# Mutating a minibinder against a 2-hydroxyacid dehydrogenase domain protein

The starting design was a 67-residue minibinder with three helices. Its target was a D-isomer specific 2-hydroxyacid dehydrogenase catalytic domain-containing protein from Actinomycetota, possibly represented here by a single domain.

Starting design: SENTIDIDEEGGDVMLVQAMKVLVRVSGMSREEAKEKLKTGEVFKDAPLSKRVRKDIKRKLTIRLNQ

Target: MAKPKVLIAEELSPATLDALGPEFEIINCDGANRSELLACLSSGVDAVLIRSATKMDSEAIAAAKGLKVIARAGVGLDNVDIPAATAAGVWLLMRQHQILSAQQNLPLHFF

Structure prediction before any mutation:
């Protein structure tokens, strides 16, 4: 069984990289470089880790055949085409606001 | 307490990566089964996470699957 592949499109701390462990194949790209991002997504990745500089729009999501998860190390998903990800069956994962949300006690969202 | 945060910004990113790894593993699961296991927290029971981190994941991450 092949290792799942994770595309790291933006810089992460050493501790965050260590959390991936040995069970994943890691692919790195500059997520702000559009052609590099699309090429890496097209190579077949199971997950992509982004921050704010990587745009996961409909074109990127379509290029990433078999993508299972988009994980943003940050708050919000304004750089992700949510309808496109939903249509492709892709999990969306991000940090929650901690401070001032009527929804801060809601642990998970299902739509 | 639930307001005690053991995780700074770096620790929050570590927690996000741990949740991502779990979600990749459940990708072959039916949508209905995945939703149920996420609601109960069962999806995280095999992950190498402390009890406190498991609680914090539910409170500090947003996870969406719309299909």
């Amino acid at each position: 069984m092949a290792k799942p592949k994770v595309l790291i499109a933006e810089e992460l701390s050493p501790a965050t990289l260590d959390a991936l462990g040995p069970e994943f194949e890691i692919i790195n790209c500059d997520g702000a470089n559009r052609s590099e991002l699309l090429a890496c997504l097209s190579s077949g990745v199971d997950a992509v880790l982004i921050r704010s500089a990587t745009k996961m729009d409909s074109e990127a999501i379509a290029a990433a055949k078999g993508l299972k998860v988009i994980a943003r190390a940050g708050v919000g998903l304004d750089n992700v085409d949510i309808p496109a990800a939903t249509a492709a069956g892709v999990w969306l994962l991000m940090r929650q606001h901690q401070i001032l949300s009527a929804q801060q006690n809601l642990p998970l969202h299902f739509f | 307490s639930e307001n005690t945060i053991d995780i700074d910004e770096e620790g929050g990113d570590v927690m996000l990566v741990q949740a991502m790894k779990v979600l990749v593993r459940v990708s072959g699961m039916s949508r209905e089964e995945a939703k149920e296991k996420l609601k109960t927290g069962e999806v995280f029971k095999d992950a190498p996470l402390s009890k406190r981190v498991r609680k914090d994941i539910k409170r500090k991450l947003t996870i969406r699957l719309n299909q």

Nothing here was measured: the structures were computed, and each change in binding reflects how a structure prediction model scored that mutant's interface.

The binder's first helix laid L16, V17, M20, L23 and V24 across a hydrophobic target surface that included L20, F24, L49, V69, A71 and L93. Around this patch, binder D13 formed salt bridges with target R51 and R95, and binder K21 and R25 with target E23. Near the binder's C terminus, K60, T62 and R64 made backbone hydrogen bonds with target Q96, M94 and L92, respectively.

## 1. V24S

Replacing binder V24 with serine was predicted to be deleterious. The valine had rested against target P4 and F24, whereas the mutant could not be placed on the target with confidence. A small polar side chain was probably a poor partner for those nonpolar rings. The starting design was kept.

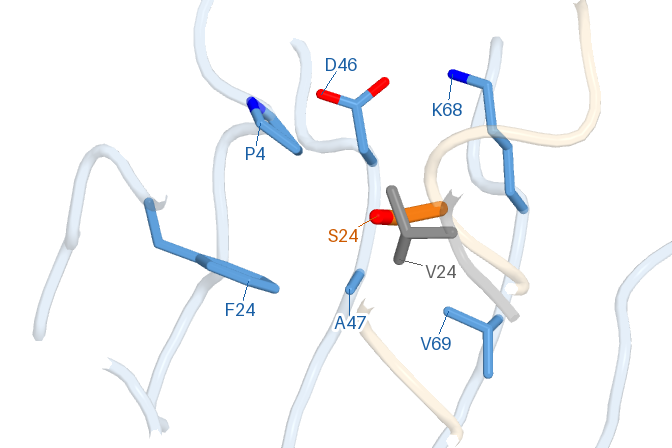
V24S is shown near target P4, F24 and V69, with the old side chain gray, the new one orange and the target's residues blue. Only one of the repeated predictions is pictured each time, with dashes for its possible hydrogen bonds; the text counts only contacts that most of the models share.

## 2. D8N

The D8N mutation was predicted to be neutral. Neither aspartate nor asparagine at this binder loop position kept a consistent contact with the target, which may explain why removing the charge mattered little. Neighboring binder E9 gained a salt bridge with target R51, but the mutation was not retained.

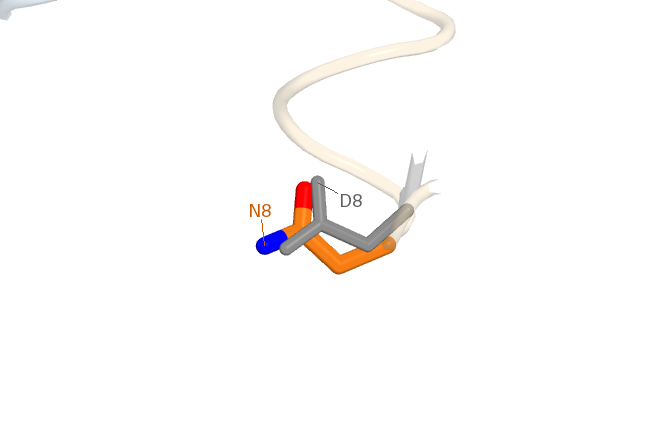
D8N is shown with no target residue close enough to be drawn.

## 3. V14I and R31K

Together, V14I and R31K left the score essentially unchanged. In the binder's first helix, V14 had touched target A15, and the larger isoleucine also reached T16. Position 31, in the second helix, had no lasting target contact with either side chain. Binder V17 and M20 lost touch with target L49, so gains and losses may have balanced. The starting design remained the best so far.

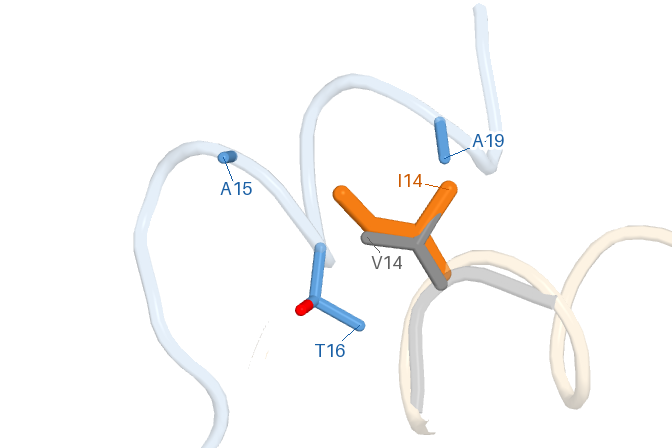
V14I is shown beside target A15, T16 and A19.

## 4. E10M, G12Q, T62V and L65W

The combination of E10M, G12Q, T62V and L65W was predicted to be neutral. Binder M10 stayed against target A15 but lacked the glutamate's hydrogen bond to target S13, while binder Q12 leaned on target R95, which glycine had only grazed. Binder V62 kept the backbone bond to target M94 and added contacts with Q96 and F111. At binder position 65, tryptophan met target W91 just as leucine had. The added contacts brought no predicted advantage, and the set was dropped.

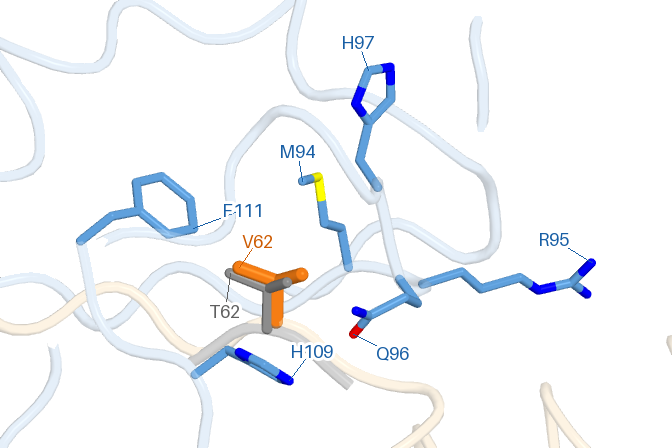
T62V is shown among target residues including M94, Q96 and F111.

## 5. E2D, V14I, S27R and K58Y

The mutant carrying E2D, V14I, S27R and K58Y was superior by the score and became the best design so far. Binder I14 covered target A15, T16 and A19, where valine had reached only A15. In the third helix, binder Y58 settled against target P107, which lysine had only brushed. Binder R27 lost serine's contact with target K68, and position 2 remained unengaged.

The binder also shifted, with its R31 replacing A34 and L38 against target W91. An aromatic ring on proline is often a favorable pairing, but no single mutation can take the credit, and V14I had already appeared in a neutral mutant.

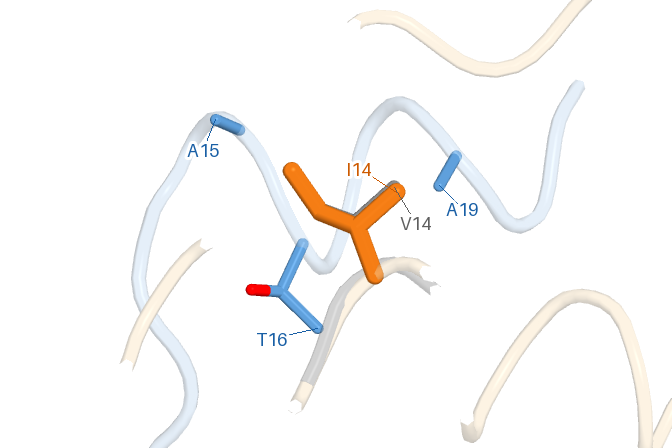
V14I is shown with target A15, T16 and A19 around it.

## 6. R25H and R59F

Adding R25H and R59F gave a design that was inferior by the score. Binder R25 had formed a salt bridge with target E23 and lain against F24, while the shorter, mostly uncharged histidine only grazed target P4. Binder position 59 made marginal contact as either arginine or phenylalanine. Losing the arginine's interactions at position 25 was a plausible cause, although that mutation was not tested alone. Neither was kept.

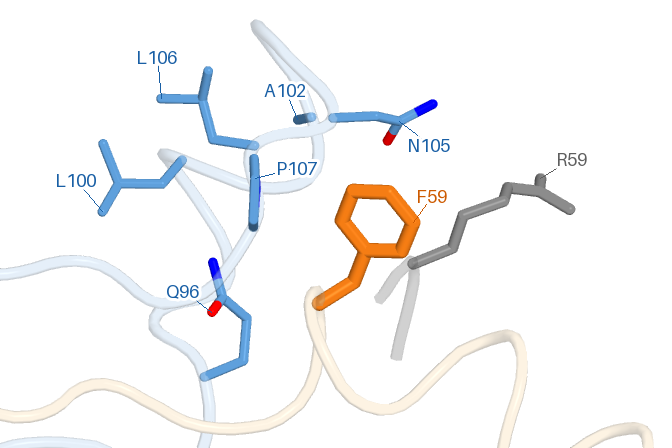
R59F is shown near target residues including Q96, L106 and P107.

## 7. E10P

The single mutation E10P was predicted to be strongly beneficial, and this mutant became the best design so far. Binder E10 had hydrogen-bonded to target S13 and touched A15, yet proline held no consistent target contact in this model.

The new contacts lay elsewhere. The pose shifted, binder N3 met target W91 and made a backbone hydrogen bond with L92, and binder T4 also rested on target L92. The binder's N-terminal segment now paired with the target strand that its C-terminal region had bonded to before. Proline restricts backbone rotation, so it may have set the loop before the first helix in a shape that favored this pairing, outweighing losses such as the salt bridge from binder D13 to target R51.

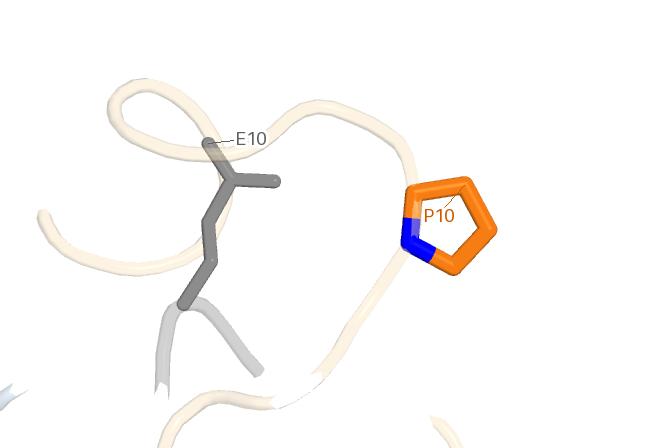
E10P is shown with the old binder laid onto the new pose and no target residue near enough to be drawn.

## 8. I5L, I14V, V17R and K60Y

With I5L, I14V, V17R and K60Y, the design was far inferior by the score. Binder I5 had sat against target W91 and L93, I14 against target A15, V17 against target A19 and L20, and K60 against target W91. The mutant had no reliable placement, so its contacts could not be compared. Putting a long, charged arginine on a nonpolar patch was one likely problem, and reshaping the strand residue at position 5 was another. All were discarded.

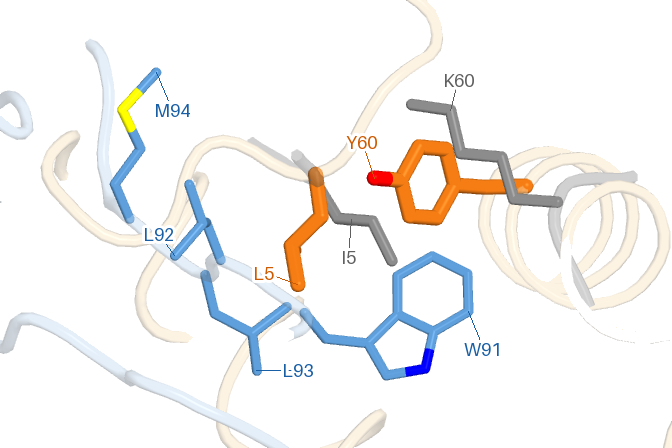
I5L and K60Y are shown by target W91, L92, L93 and M94, with the mutant laid onto the earlier design's pose.

## 9. D6E and I14L

The pair D6E and I14L was predicted to be beneficial, and both were carried forward. On the binder's strand, D6 had touched only target Q96. Glutamate, one methylene longer, hydrogen-bonded to Q96 and also reached target M94. Binder L14 covered target T16 as well as A15, and binder D13 regained its salt bridge with target R51. Better reach at either site could have helped, but their effects were not separated.

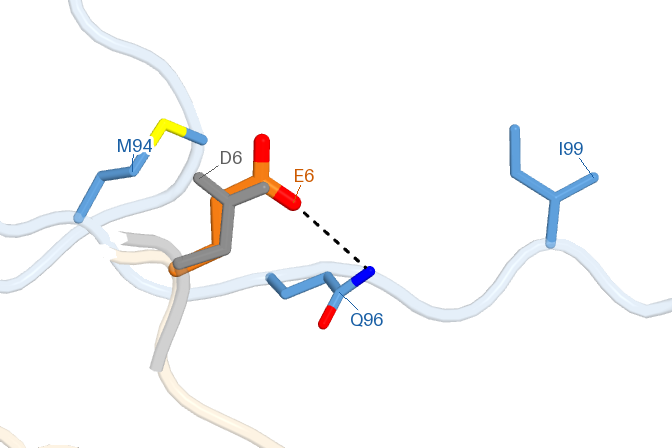
D6E is shown next to target M94, Q96 and I99.

## 10. I5G

On its own, I5G was predicted to be strongly deleterious and was rejected. Binder I5 had pressed its side chain against target W91 and L93 while its backbone bonded to target L92 and M94. Glycine kept none of these contacts, the pose moved, and binder N3 and T4 lost their hold on target L92. Isoleucine favors strands and offers a nonpolar surface, whereas glycine is flexible and has no side chain to bury. I5 therefore appeared to anchor the strand pairing.

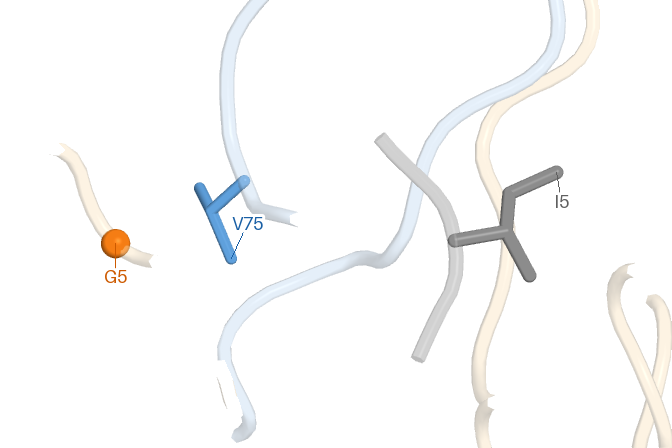
I5G is shown with target V75, with the old binder laid onto the new pose.

## 11. L16I

Exchanging binder L16 for isoleucine was neutral by the score. Both isomers lay on target A71, R72, L93 and M94, with isoleucine trading target A73 for R95. This site seemed to tolerate different branching in a hydrophobic side chain of the same size. Leucine stayed.

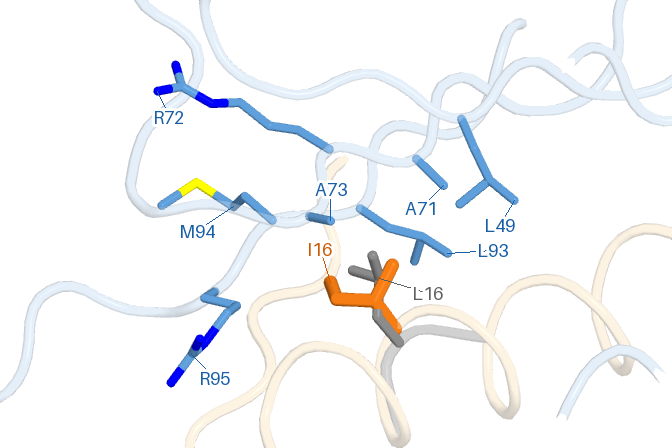
L16I is shown among target residues including A71, R72, A73, L93, M94 and R95.

## 12. D2V, G12E, K60F and L61Y

The mutant combining D2V, G12E, K60F and L61Y was far inferior by the score and was set aside. Binder positions 2 and 12 lost their faint contacts with target W91 and R95, respectively. Binder F60 and Y61 both met target W91, as their predecessors had, but the pose shifted, binder I5 lost that tryptophan, and binder R64 lost its bond to target G89. The added rings may have crowded the strand anchor, although the other mutations could also have contributed.

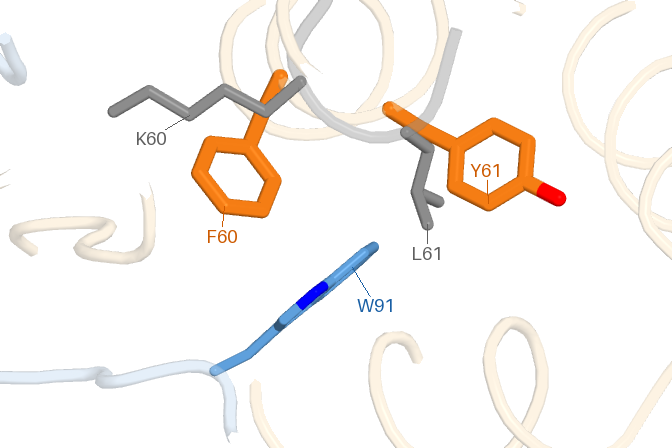
L61Y and K60F are shown beside target W91.

## 13. G28L

Introducing G28L made the design superior by the score, and it became the best so far. At the end of the binder's first helix, glycine had made no lasting target contact. Leucine reached target P4 and K68, probably extending the hydrophobic interface over the proline ring and the lysine's carbon chain. Nearby, binder V24 moved from target P4 to V69, and binder E9 and K21 gained hydrogen bonds to target R95 and L20, respectively.

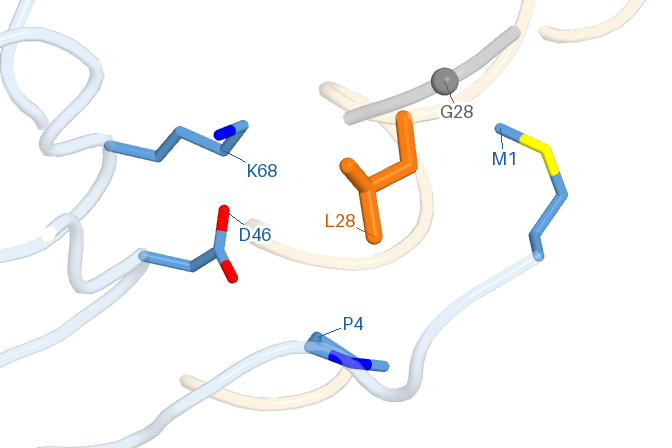
G28L is shown with target M1, P4, D46 and K68.

## 14. I5Y and R64Y

Making I5Y and R64Y together was predicted to be deleterious, so neither was retained. Binder Y5 lost both the side-chain contacts and the backbone pairing of isoleucine, and binder N3 and E6 lost hydrogen bonds to target T86 and Q96. Binder Y64 stayed on target W91 but lacked arginine's bond to the backbone of target G89. Taken with I5G, this suggested that position 5 needed a particular size and shape, though a cost from Y64 could not be excluded.

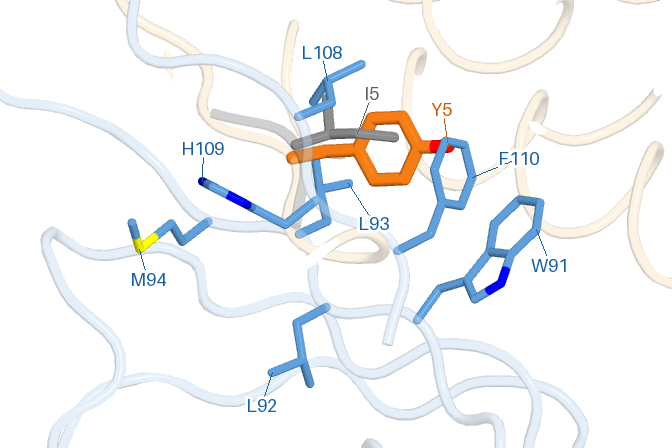
I5Y is shown near target residues including W91, L92, L93 and M94.

## 15. G11D

The score rated G11D as neutral. Glycine in this binder loop had only skimmed target R95, and aspartate formed no stable contact with it despite their opposite charges. Hydrogen bonds from binder E6, E9 and K21 also disappeared, suggesting that these were dispensable. Glycine was kept.

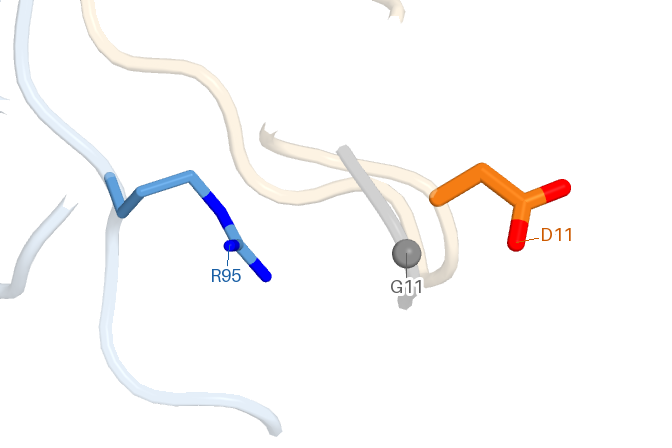
G11D is shown near target R95.

## 16. R64A

Trimming binder R64 to alanine was predicted to be neutral. The hydrogen bond to the backbone of target G89 vanished, and contact with target W91 became faint. In this pose the arginine apparently contributed little, so loss of that same bond was unlikely to explain the I5Y and R64Y result. The best design so far kept R64.

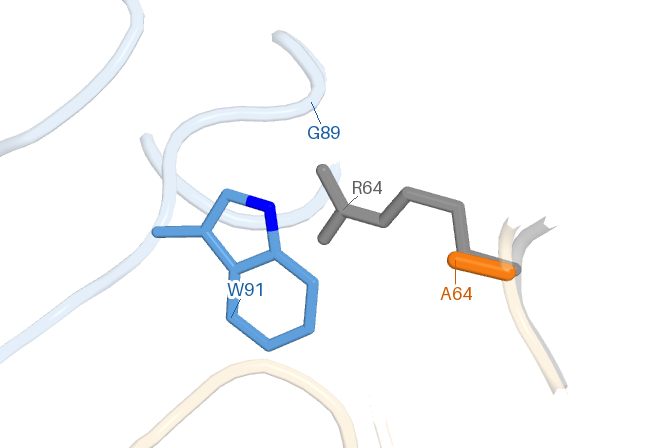
R64A is shown beside target G89 and W91.

## 17. L14I and K21G

The double mutant L14I and K21G was level with the best design so far by the score and did not replace it. Binder I14 kept target A15 and exchanged T16 for A19. Binder K21 had bonded to the backbone of target A19 and L20 and lain across L20 and F24, whereas glycine scarcely reached F24. New contacts, including binder Q18 with target A19 and binder V17 with target L49, may have compensated.

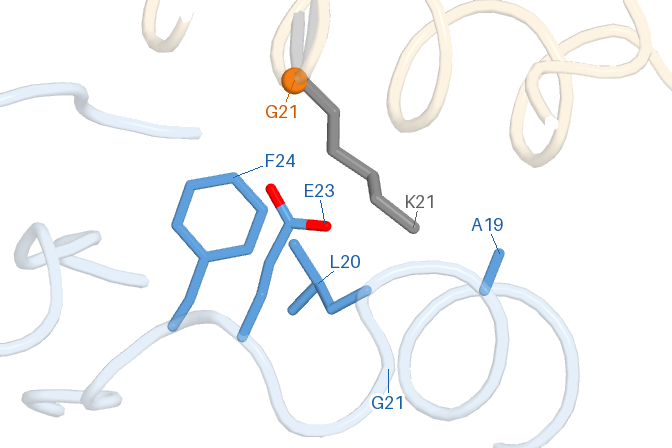
K21G is shown with target A19, L20, G21, E23 and F24.

## 18. G12E, A19W, L23V and R64W

As a group, G12E, A19W, L23V and R64W were predicted to be strongly deleterious, and none was kept. Their own contacts did not explain this. Binder E12 gained a salt bridge with target R95, W19 remained on target L93, V23 added target V69, and W64 stayed on target W91, losing only the apparently dispensable bond to G89.

Elsewhere, however, binder T4 came away from target L92 and M94, and binder I5 lost its backbone bond to M94. A bulky tryptophan in place of the small A19 might have disturbed the strand pairing, but no mutant tested it alone.

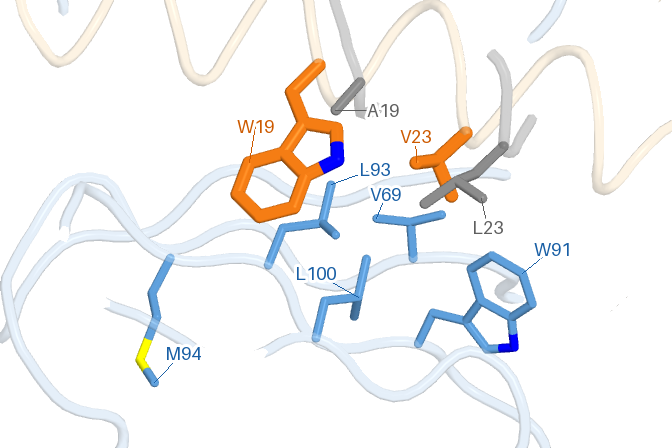
L23V and A19W are shown among target V69, W91, L93, M94 and L100.

## 19. G11L

The G11L mutant was inferior by the score and was not adopted. Binder L11 made a backbone hydrogen bond to target R95, which glycine had hardly touched, while binder I7 and E9 lost their contacts with that arginine and binder E6 lost its bond to target Q96. The neutral G11D had shed the same E6 and E9 bonds, so those losses alone were an unlikely cause. The bulkier, nonpolar leucine may instead have rearranged the loop and the adjoining strand.

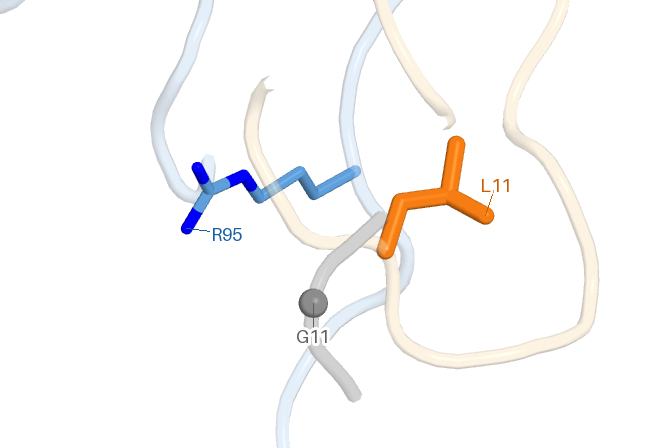
G11L is shown next to target R95.

## What the target wants from a binder

The best design overall was the mutant from step 13, which differed from the start by E2D, D6E, E10P, V14L, S27R, G28L and K58Y. It was far superior to the starting design by the score, and its interface was predicted with confidence.

Final design: SDNTIEIDEPGGDLMLVQAMKVLVRVRLMSREEAKEKLKTGEVFKDAPLSKRVRKDIYRKLTIRLNQ

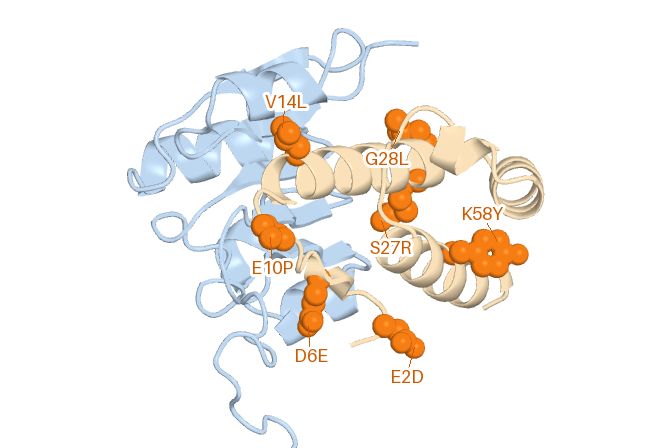
The whole final complex is shown with the target pale blue, the binder pale orange and the side chains that differ from the start as orange spheres.

The predictions favored a binder that paired a short strand with the target segment from W91 to Q96. Binder N3, I5 and I7 supplied the backbone hydrogen bonds, and isoleucine at position 5 fitted against target W91 and L93. Proline at binder position 10 gave the standout predicted gain, probably by shaping the loop that followed this strand. Glutamate at 6 and leucine at 14 were favored as a pair.

They also favored a nonpolar helix face, with binder L16, V17, A19, M20, L23 and V24 covering the target surface around L20, F24, V69 and L93. Leucine at 28 extended that face to target P4 and K68, and either leucine or isoleucine served at 16. At the rim, an acidic residue at binder position 13 and a basic one at 25 complemented target R95 and E23. The side chain of binder R64 seemed expendable, as did that of K21 when changed alongside L14I.

The clearest things to avoid, each predicted to be deleterious alone, were glycine at binder position 5, leucine at 11 and serine at 24. Combined mutants cast less certain doubt on tyrosine at 5, glutamate at 12, arginine at 17, histidine at 25 and extra aromatic bulk around target W91 and L93. Across these predictions, keeping the strand paired and the hydrophobic face seated appeared to matter more than adding an individual salt bridge or hydrogen bond.